# Minibinder mutations against 6-carboxy-5,6,7,8-tetrahydropterin synthase

The target was 6-carboxy-5,6,7,8-tetrahydropterin synthase from Alphaproteobacteria.

Target sequence: MLIYKDFTFDSAHVLEGYDKTHPYGRVHGHSFRARVWIKGNPESKNSMITDLGFIDKECENVKVLLDHNTLNNVDGLTNPTLEGLCIFIWKKLIIKFSDLNKIEVHRDQSGEGCIYHGPEKN

Starting binder sequence: SKKSREELRDEAKAKAMKAIKKYGSEEDLYLFGLYFKWALEAGLKSKQMKELLKAVKEKEMPKKIKKDLVDMIEYKGRIIEKKEQ

Computed backbone of the complex, before any changes:
């Protein structure tokens, strides 16, 4: 069983390597939707409300790092891309949820998104 | 894979333990979370979970971080113990 929680954030970024007079050196604003997927345990059915409340809280903690922020300034976010956002959110949540399944980040207005399942096992 | 499920479990648990004992940065927390997840998927045993819990409790780290790790390990530990009974 998979459960999910969505959260949104509005963030800006500046493309690196361009002069501020260059069009790409300007601030770009985007609305994002993250979807956090967690593998549910059927045997823990009596803790559903507590699990959802904890999921909501931890998603809000990540949202605060991203929302109304310039992504270039977010500590630990190496690349302000859909892929970079997925990896960032994964790294923040894996220490809270050992059953973390995947992270999605979408720009719904453009119909673009990224799905990250965590690192490959080897 | 050439490795057994038990070998993968024990390797992941050992790497999780290393991340706790080395703890000094967010990368160590990420590595712990990742290897703990892989150890669980490979069948982490109750004894192994208790060893990880003891190591977290003994390691000097910020109170909030320690609480988060203890809570996660204890939650999964209750599930493991139930399945072992």
């Amino acid at each position: 069983m998979l459960i999910y929680k969505d959260f949104t954030f509005d963030s800006a970024h500046v493309l690196e390597g361009y002069d501020k007079t260059h069009p790409y050196g300007r601030v770009h604003g985007h609305s994002f939707r993250a979807r956090v997927w967690i593998k549910g345990n059927p045997e823990s059915k009596n803790s559903m409300i507590t699990d959802l409340g904890f999921i909501d809280k931890e998603c809000e903690n990540v949202k605060v790092l991203l929302d109304h922020n310039t992504l270039n300034n977010v500590d630990g976010l190496t690349n302000p891309t859909l892929e970079g956002l997925c990896i960032f959110i994964w790294k923040k949540l894996i220490i809270k949820f050992s059953d973390l399944n995947k992270i999605e980040v979408h720009r719904d207005q453009s119909g673009e998104g990224c799905i990250y399942h965590g690192p490959e096992k080897n | 894979s050439k490795k057994s499920r038990e070998e993968l479990r024990d390797e992941a648990k050992a790497k999780a333990m290393k991340a706790i004992k080395k703890y000094g940065s967010e990368e160590d927390l990420y590595l712990f979370g990742l290897y703990f997840k892989w150890a669980l998927e490979a069948g982490l045993k109750s004894k192994q979970m208790k060893e990880l819990l003891k190591a977290v409790k003994e390691k000097e780290m910020p109170k909030k971080i320690k609480k988060d790790l203890v809570d996660m390990i204890e939650y999964k530990g209750r599930i493991i113990e139930k399945k072992e009974q």

All structures and outcomes were computational predictions, and none was confirmed by experiment.

## Helix 2 and the target's lysine-rich helix

The first candidate carried Tyr30Met in binder helix 2, where the tyrosine had rested against target Lys91. It ranked worse than the starting design and had no reliable pose. A flat ring may cover the hydrocarbon stem of a lysine better than a flexible methionine can.

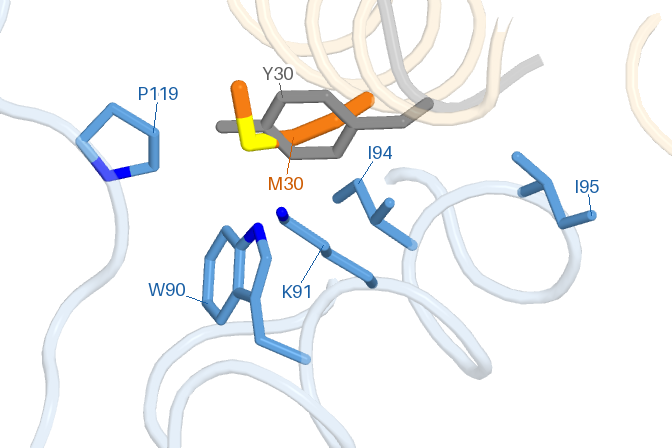
Tyr30Met with target Trp90, Lys91, Ile94, Ile95 and Pro119; close-ups show the old side chain gray, the new one orange and target residues blue. In every panel, a dashed line is a polar contact in that particular model; the description keeps to bonds found in a majority of the models.

In Leu29Gln + Lys64Phe, the binder leucine had contacted target Ile95, and the helix 4 lysine had sat near the like-charged target Lys96. Predicted affinity decreased, and the binder's placement became uncertain. A polar amide may suit Ile95 poorly, although the two mutations were not separated.

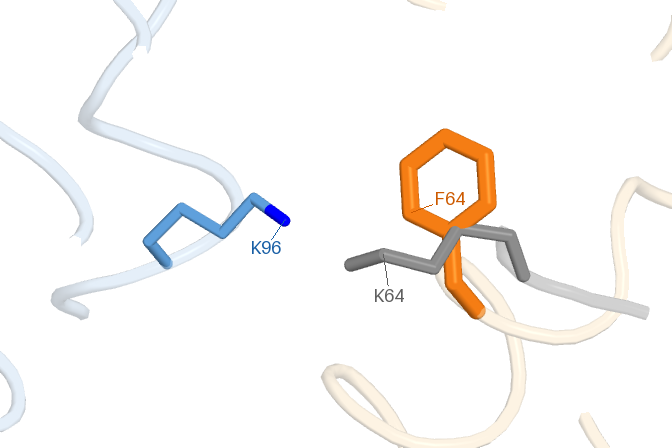
Lys64Phe, overlaid on the earlier design's pose, with target Lys96.

Phe36Glu replaced a helix 2 ring that lay against target Ser98. This candidate was inferior by the score. No dependable pose emerged, possibly because the site favors a nonpolar group, whether for the interface or for the binder's own fold.

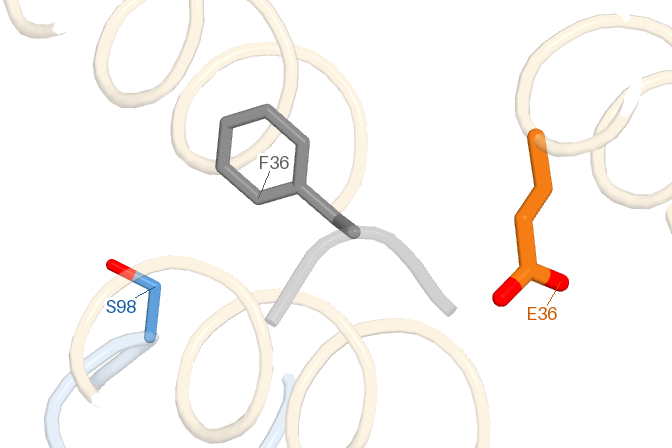
Phe36Glu, overlaid on the earlier design's pose, with target Ser98.

Glu26Asp + Leu69Glu shortened the binder's salt-bridge partner for target Lys92 and charged a helix 4 position that grazed target Ile95. The pair ranked worse, without a settled binding mode. Shorter reach or a charge beside the isoleucine could have been responsible.

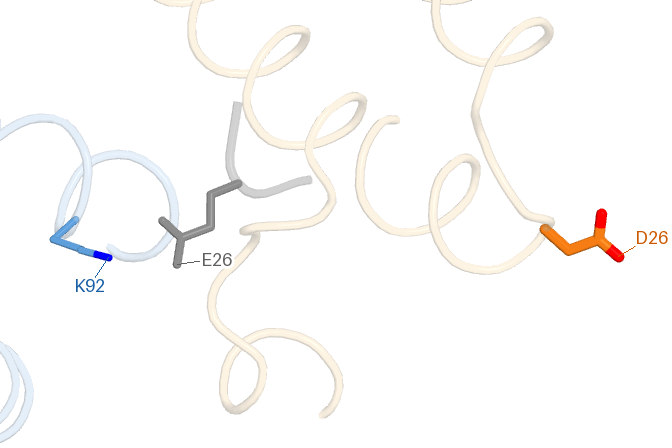
Glu26Asp, overlaid on the earlier design's pose, with target Lys92.

Glu27Leu + Phe36Leu altered the binder residues that formed a salt bridge with target Lys91 and touched target Ser98, respectively. Predicted affinity fell, and the complex could not be modelled with confidence. Leucine supplies neither charge nor a broad ring, and either loss may have mattered.

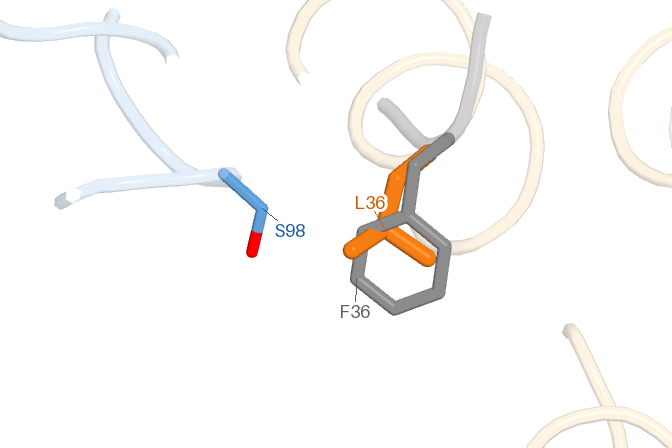
Phe36Leu with target Ser98.

## Helices 2 and 4 around target Ile95 and Lys96

Met72Leu changed a helix 4 residue lying across target Ile95 and Ser98. It ranked better and became the incumbent, the design on which subsequent candidates were built. The leucine retained only the Ile95 contact, while binder Trp38 gained one with target Pro119. A branched, less flexible side chain probably fitted the isoleucine more snugly.

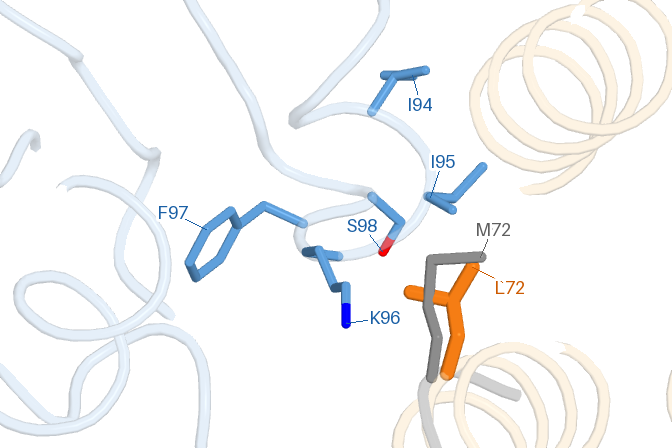
Met72Leu with target Ile94, Ile95, Lys96, Phe97 and Ser98.

Leu29Tyr + Ile79Ala combined a change at the binder leucine facing target Ile95 with one at a helix 4 position lacking steady target contact. The candidate was inferior to the incumbent by the score. The tyrosine only brushed Ile95, although binder Tyr30 now reached target Ile94. Looser packing at position 29 or weaker internal support from the alanine could explain the result.

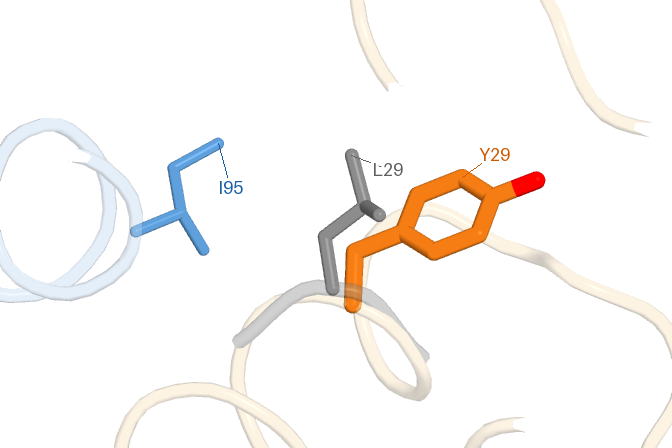
Leu29Tyr with target Ile95.

Lys64Tyr removed the binder's positive charge near target Lys96. Predicted affinity was essentially unchanged, and the incumbent was retained. The tyrosine found no lasting partner, and the apparent repulsion had probably cost little, as is common for exposed, mobile lysines.

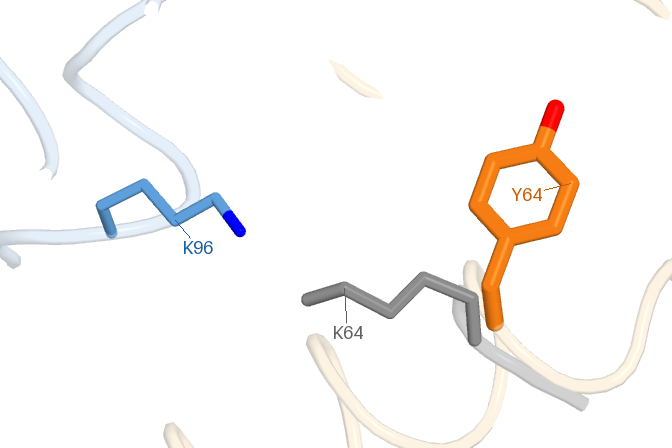
Lys64Tyr with target Lys96.

## The target's loops and flanking lysines

Lys37Gln + Trp38Glu + Leu40His changed three helix 2 residues. Lys37 had lain against target Ile94 and hydrogen-bonded to the backbone of target Ser98 and Leu100. Trp38 had covered target Pro119, Glu120 and Lys121, while Leu40 had skimmed target Ser98. The candidate ranked far worse and lacked a credible pose. Glutamine may have been too short for the backbone bonds, and glutamate would replace a broad ring with a charge near target Glu120, but their effects were not isolated.

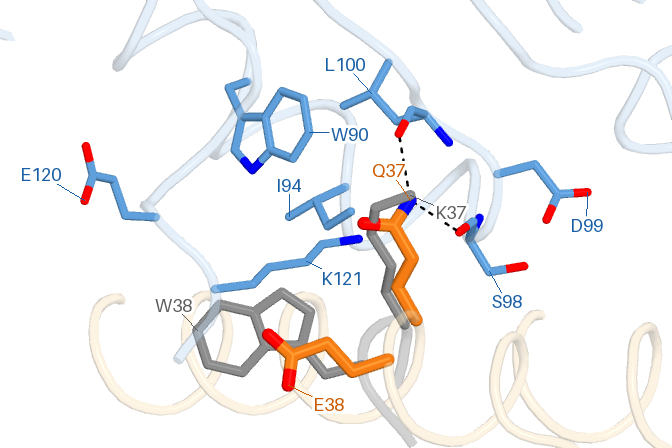
Lys37Gln and Trp38Glu with target Trp90, Ile94, Ser98, Asp99, Leu100, Glu120 and Lys121.

Glu26His + Glu41Gly replaced two helix 2 acids, which had formed salt bridges with target Lys92 and Lys121, respectively. Predicted affinity decreased sharply, and the binding mode was unresolved. Besides the loss of two negative charges facing a lysine-rich surface, the glycine may have destabilized the helix.

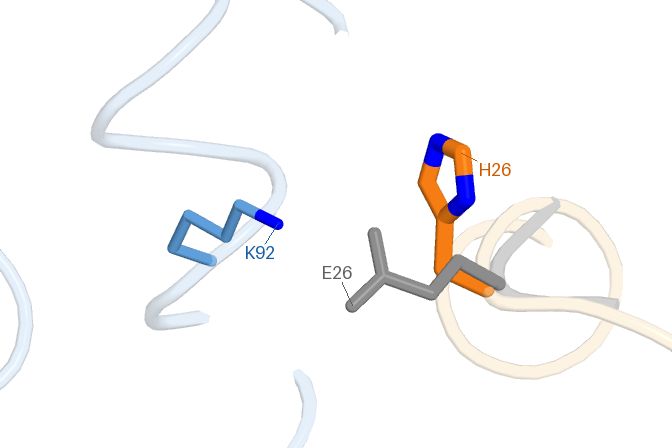
Glu26His, overlaid on the earlier design's pose, with target Lys92.

Leu29Phe + Phe36Met + Lys76Arg altered the binder's contacts with target Ile95 and Ser98 and its helix 4 salt bridge with target Asp99. By the score, the combination was far inferior. No trustworthy pose was available to show why; these mutations kept hydrophobicity or charge, so shape may have mattered.

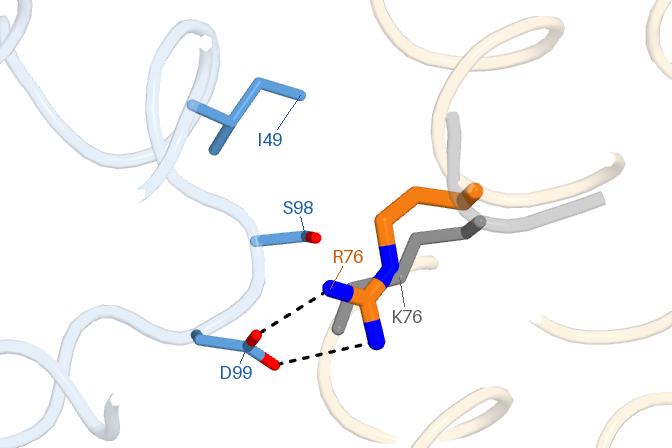
Lys76Arg with target Ile49, Ser98 and Asp99.

Glu27Leu + Lys83Leu changed the binder's partner for target Lys91 and a helix 4 lysine with no regular target contact. It ranked far worse, again with uncertain placement. This second decline involving Glu27Leu suggested a role for the salt bridge, though the mutation was never tested alone.

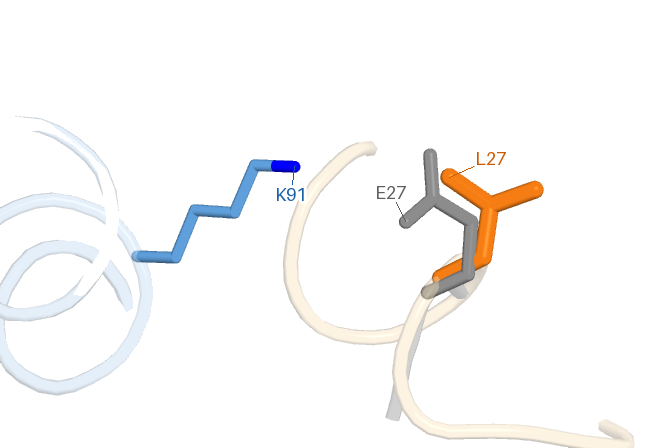
Glu27Leu with target Lys91.

Met49Val + Lys76Gln paired a change in binder helix 3, at a residue without steady target contact, with replacement of the lysine bridging to target Asp99. Predicted affinity increased, and both mutations passed into the incumbent. Binder Gln76 settled against target Ser98, binder Phe36 lost its contact with that serine, and Val49 remained unengaged. A neutral amide may have suited this loop, or the valine may have adjusted the binder's internal packing.

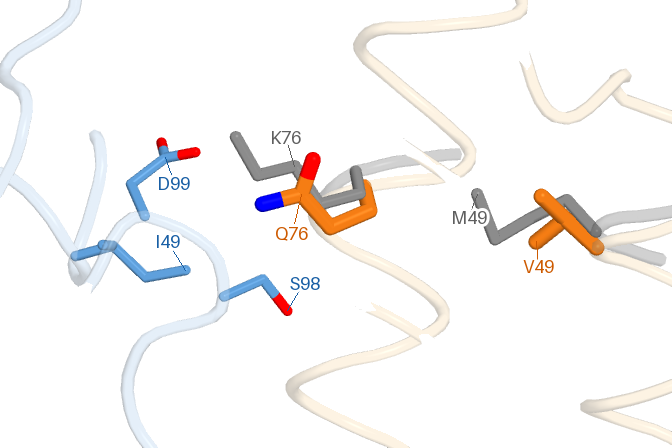
Lys76Gln and Met49Val with target Ile49, Ser98 and Asp99.

## Charged and small residues along helices 2 and 4

In Glu26Gly + Lys64Phe, the binder glutamate had paired with target Lys92 while lying near the like-charged target Asp75, and the binder lysine had neighbored target Lys96. The candidate was far inferior by the score. Neither new residue held a target contact. Since an aromatic ring at position 64 had been tolerated alone, the helix-weakening glycine was the likelier cause.

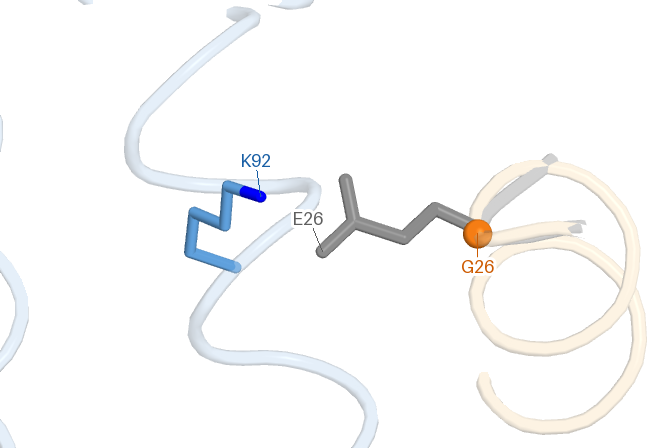
Glu26Gly with target Lys92.

Glu26Gln + Leu40His neutralized the same binder glutamate and replaced the leucine that lightly touched target Ser98. It ranked about level with the incumbent and was not carried forward. Gln26 had no stable partner, but His40 lay against Ser98 and hydrogen-bonded to its backbone. Binder Phe36 and Leu72 regained contact with that serine, and binder Gln76 hydrogen-bonded to it, while binder Lys37 lost its bond to the serine's backbone. Gains and losses may have cancelled, and the Lys92 salt bridge appeared dispensable in this setting.

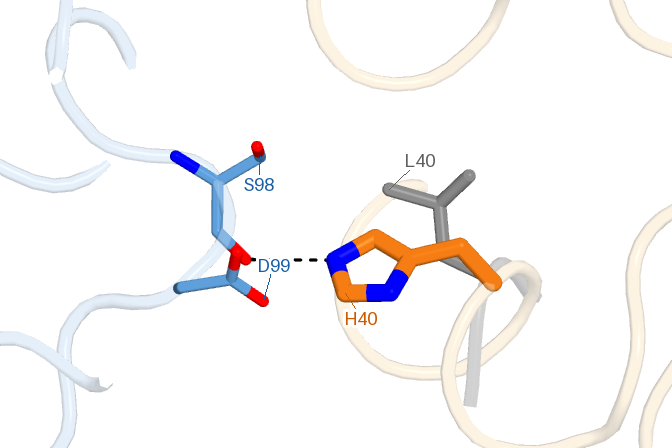
Leu40His with target Ser98 and Asp99.

Glu27Tyr + Glu41Asp + Asp68Glu changed the binder's salt-bridge partners for target Lys91, Lys121 and Lys96, respectively; Asp68, in helix 4, had also nestled against its lysine. Predicted affinity dropped steeply. Tyr27 made no steady contact, whereas Asp41 and Glu68 kept their bridges. Glu68 lost the close packing, and binder Lys64 no longer lay near target Lys96. Loss of the Lys91 pairing was a plausible cause, although the altered lengths of the other acids could have contributed.

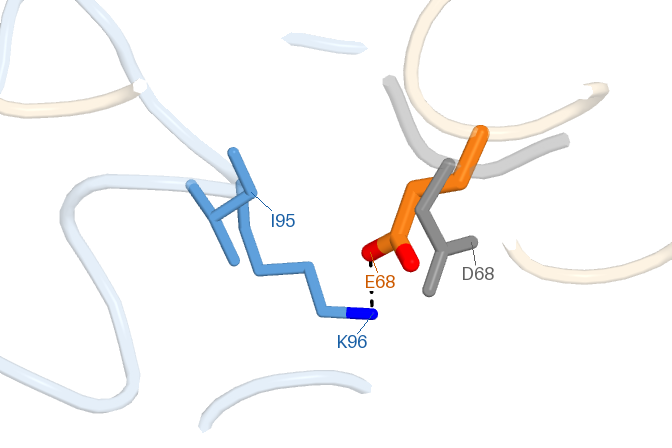
Asp68Glu with target Ile95 and Lys96.

Gly33Ala + Val70Ile + Tyr75Lys changed one position in helix 2 and two in helix 4. The glycine had scarcely reached target Ile94 and Ile95, and the valine had no persistent target contact. The tyrosine had hydrogen-bonded to target Ser47 and rested on it and target Ile49. The candidate was superior by the score and became the incumbent. Ala33 packed against both Ile94 and Ile95, while Ile70 and Lys75 held no steady contacts. The added methyl may have filled a gap and stiffened helix 2, but no mutation could be credited individually.

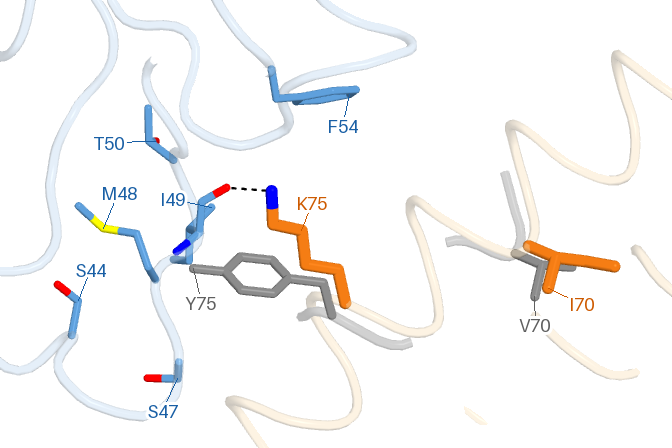
Tyr75Lys and Val70Ile with target Ser44, Ser47, Met48, Ile49, Thr50 and Phe54.

## The complete interface

The best design carried Gly33Ala + Met49Val + Val70Ile + Met72Leu + Tyr75Lys + Lys76Gln. It ranked far better than the starting design, with a confidently predicted interface.

Final binder sequence: SKKSREELRDEAKAKAMKAIKKYGSEEDLYLFALYFKWALEAGLKSKQVKELLKAVKEKEMPKKIKKDLIDLIEKQGRIIEKKEQ

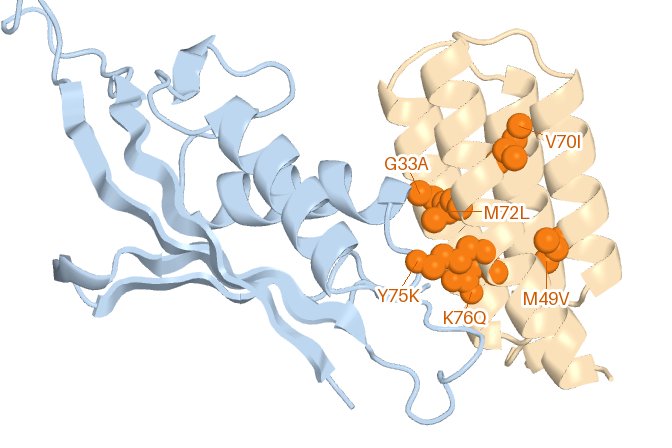
The final complex, with the target pale blue, the binder pale orange and side chains that differ from the start as orange spheres.

The predictions favored compact nonpolar side chains against target Ile94 and Ile95, supplied by binder Ala33 and Leu72. The leucine, which finally also touched target Lys96 and Phe97, was the only gain traced to a single mutation. Binder Tyr30 provided a ring over target Lys91 and Ile94, and binder Leu34 and Trp38 provided nonpolar cover at target Pro119, with the tryptophan extending to Glu120 and Lys121. Binder Lys37 laid its long stem against target Trp90, Ile94 and Ser98 and bonded to the backbone of Ser98 and Leu100. Binder Gln76 offered a neutral contact with Ser98.

Around this center, binder Glu27, Glu41, Asp68 and Glu26 paired with target Lys91, Lys121, Lys96 and Lys92, respectively. The predictions favored keeping these acids, most consistently Glu27, although glutamine at 26 was tolerated alongside His40. They disfavored methionine at binder position 30 and glutamate at 36. On the weaker evidence of combined mutations, they also argued against replacing Leu29, Phe36, Lys37 or Trp38 and against introducing glycine into helix 2.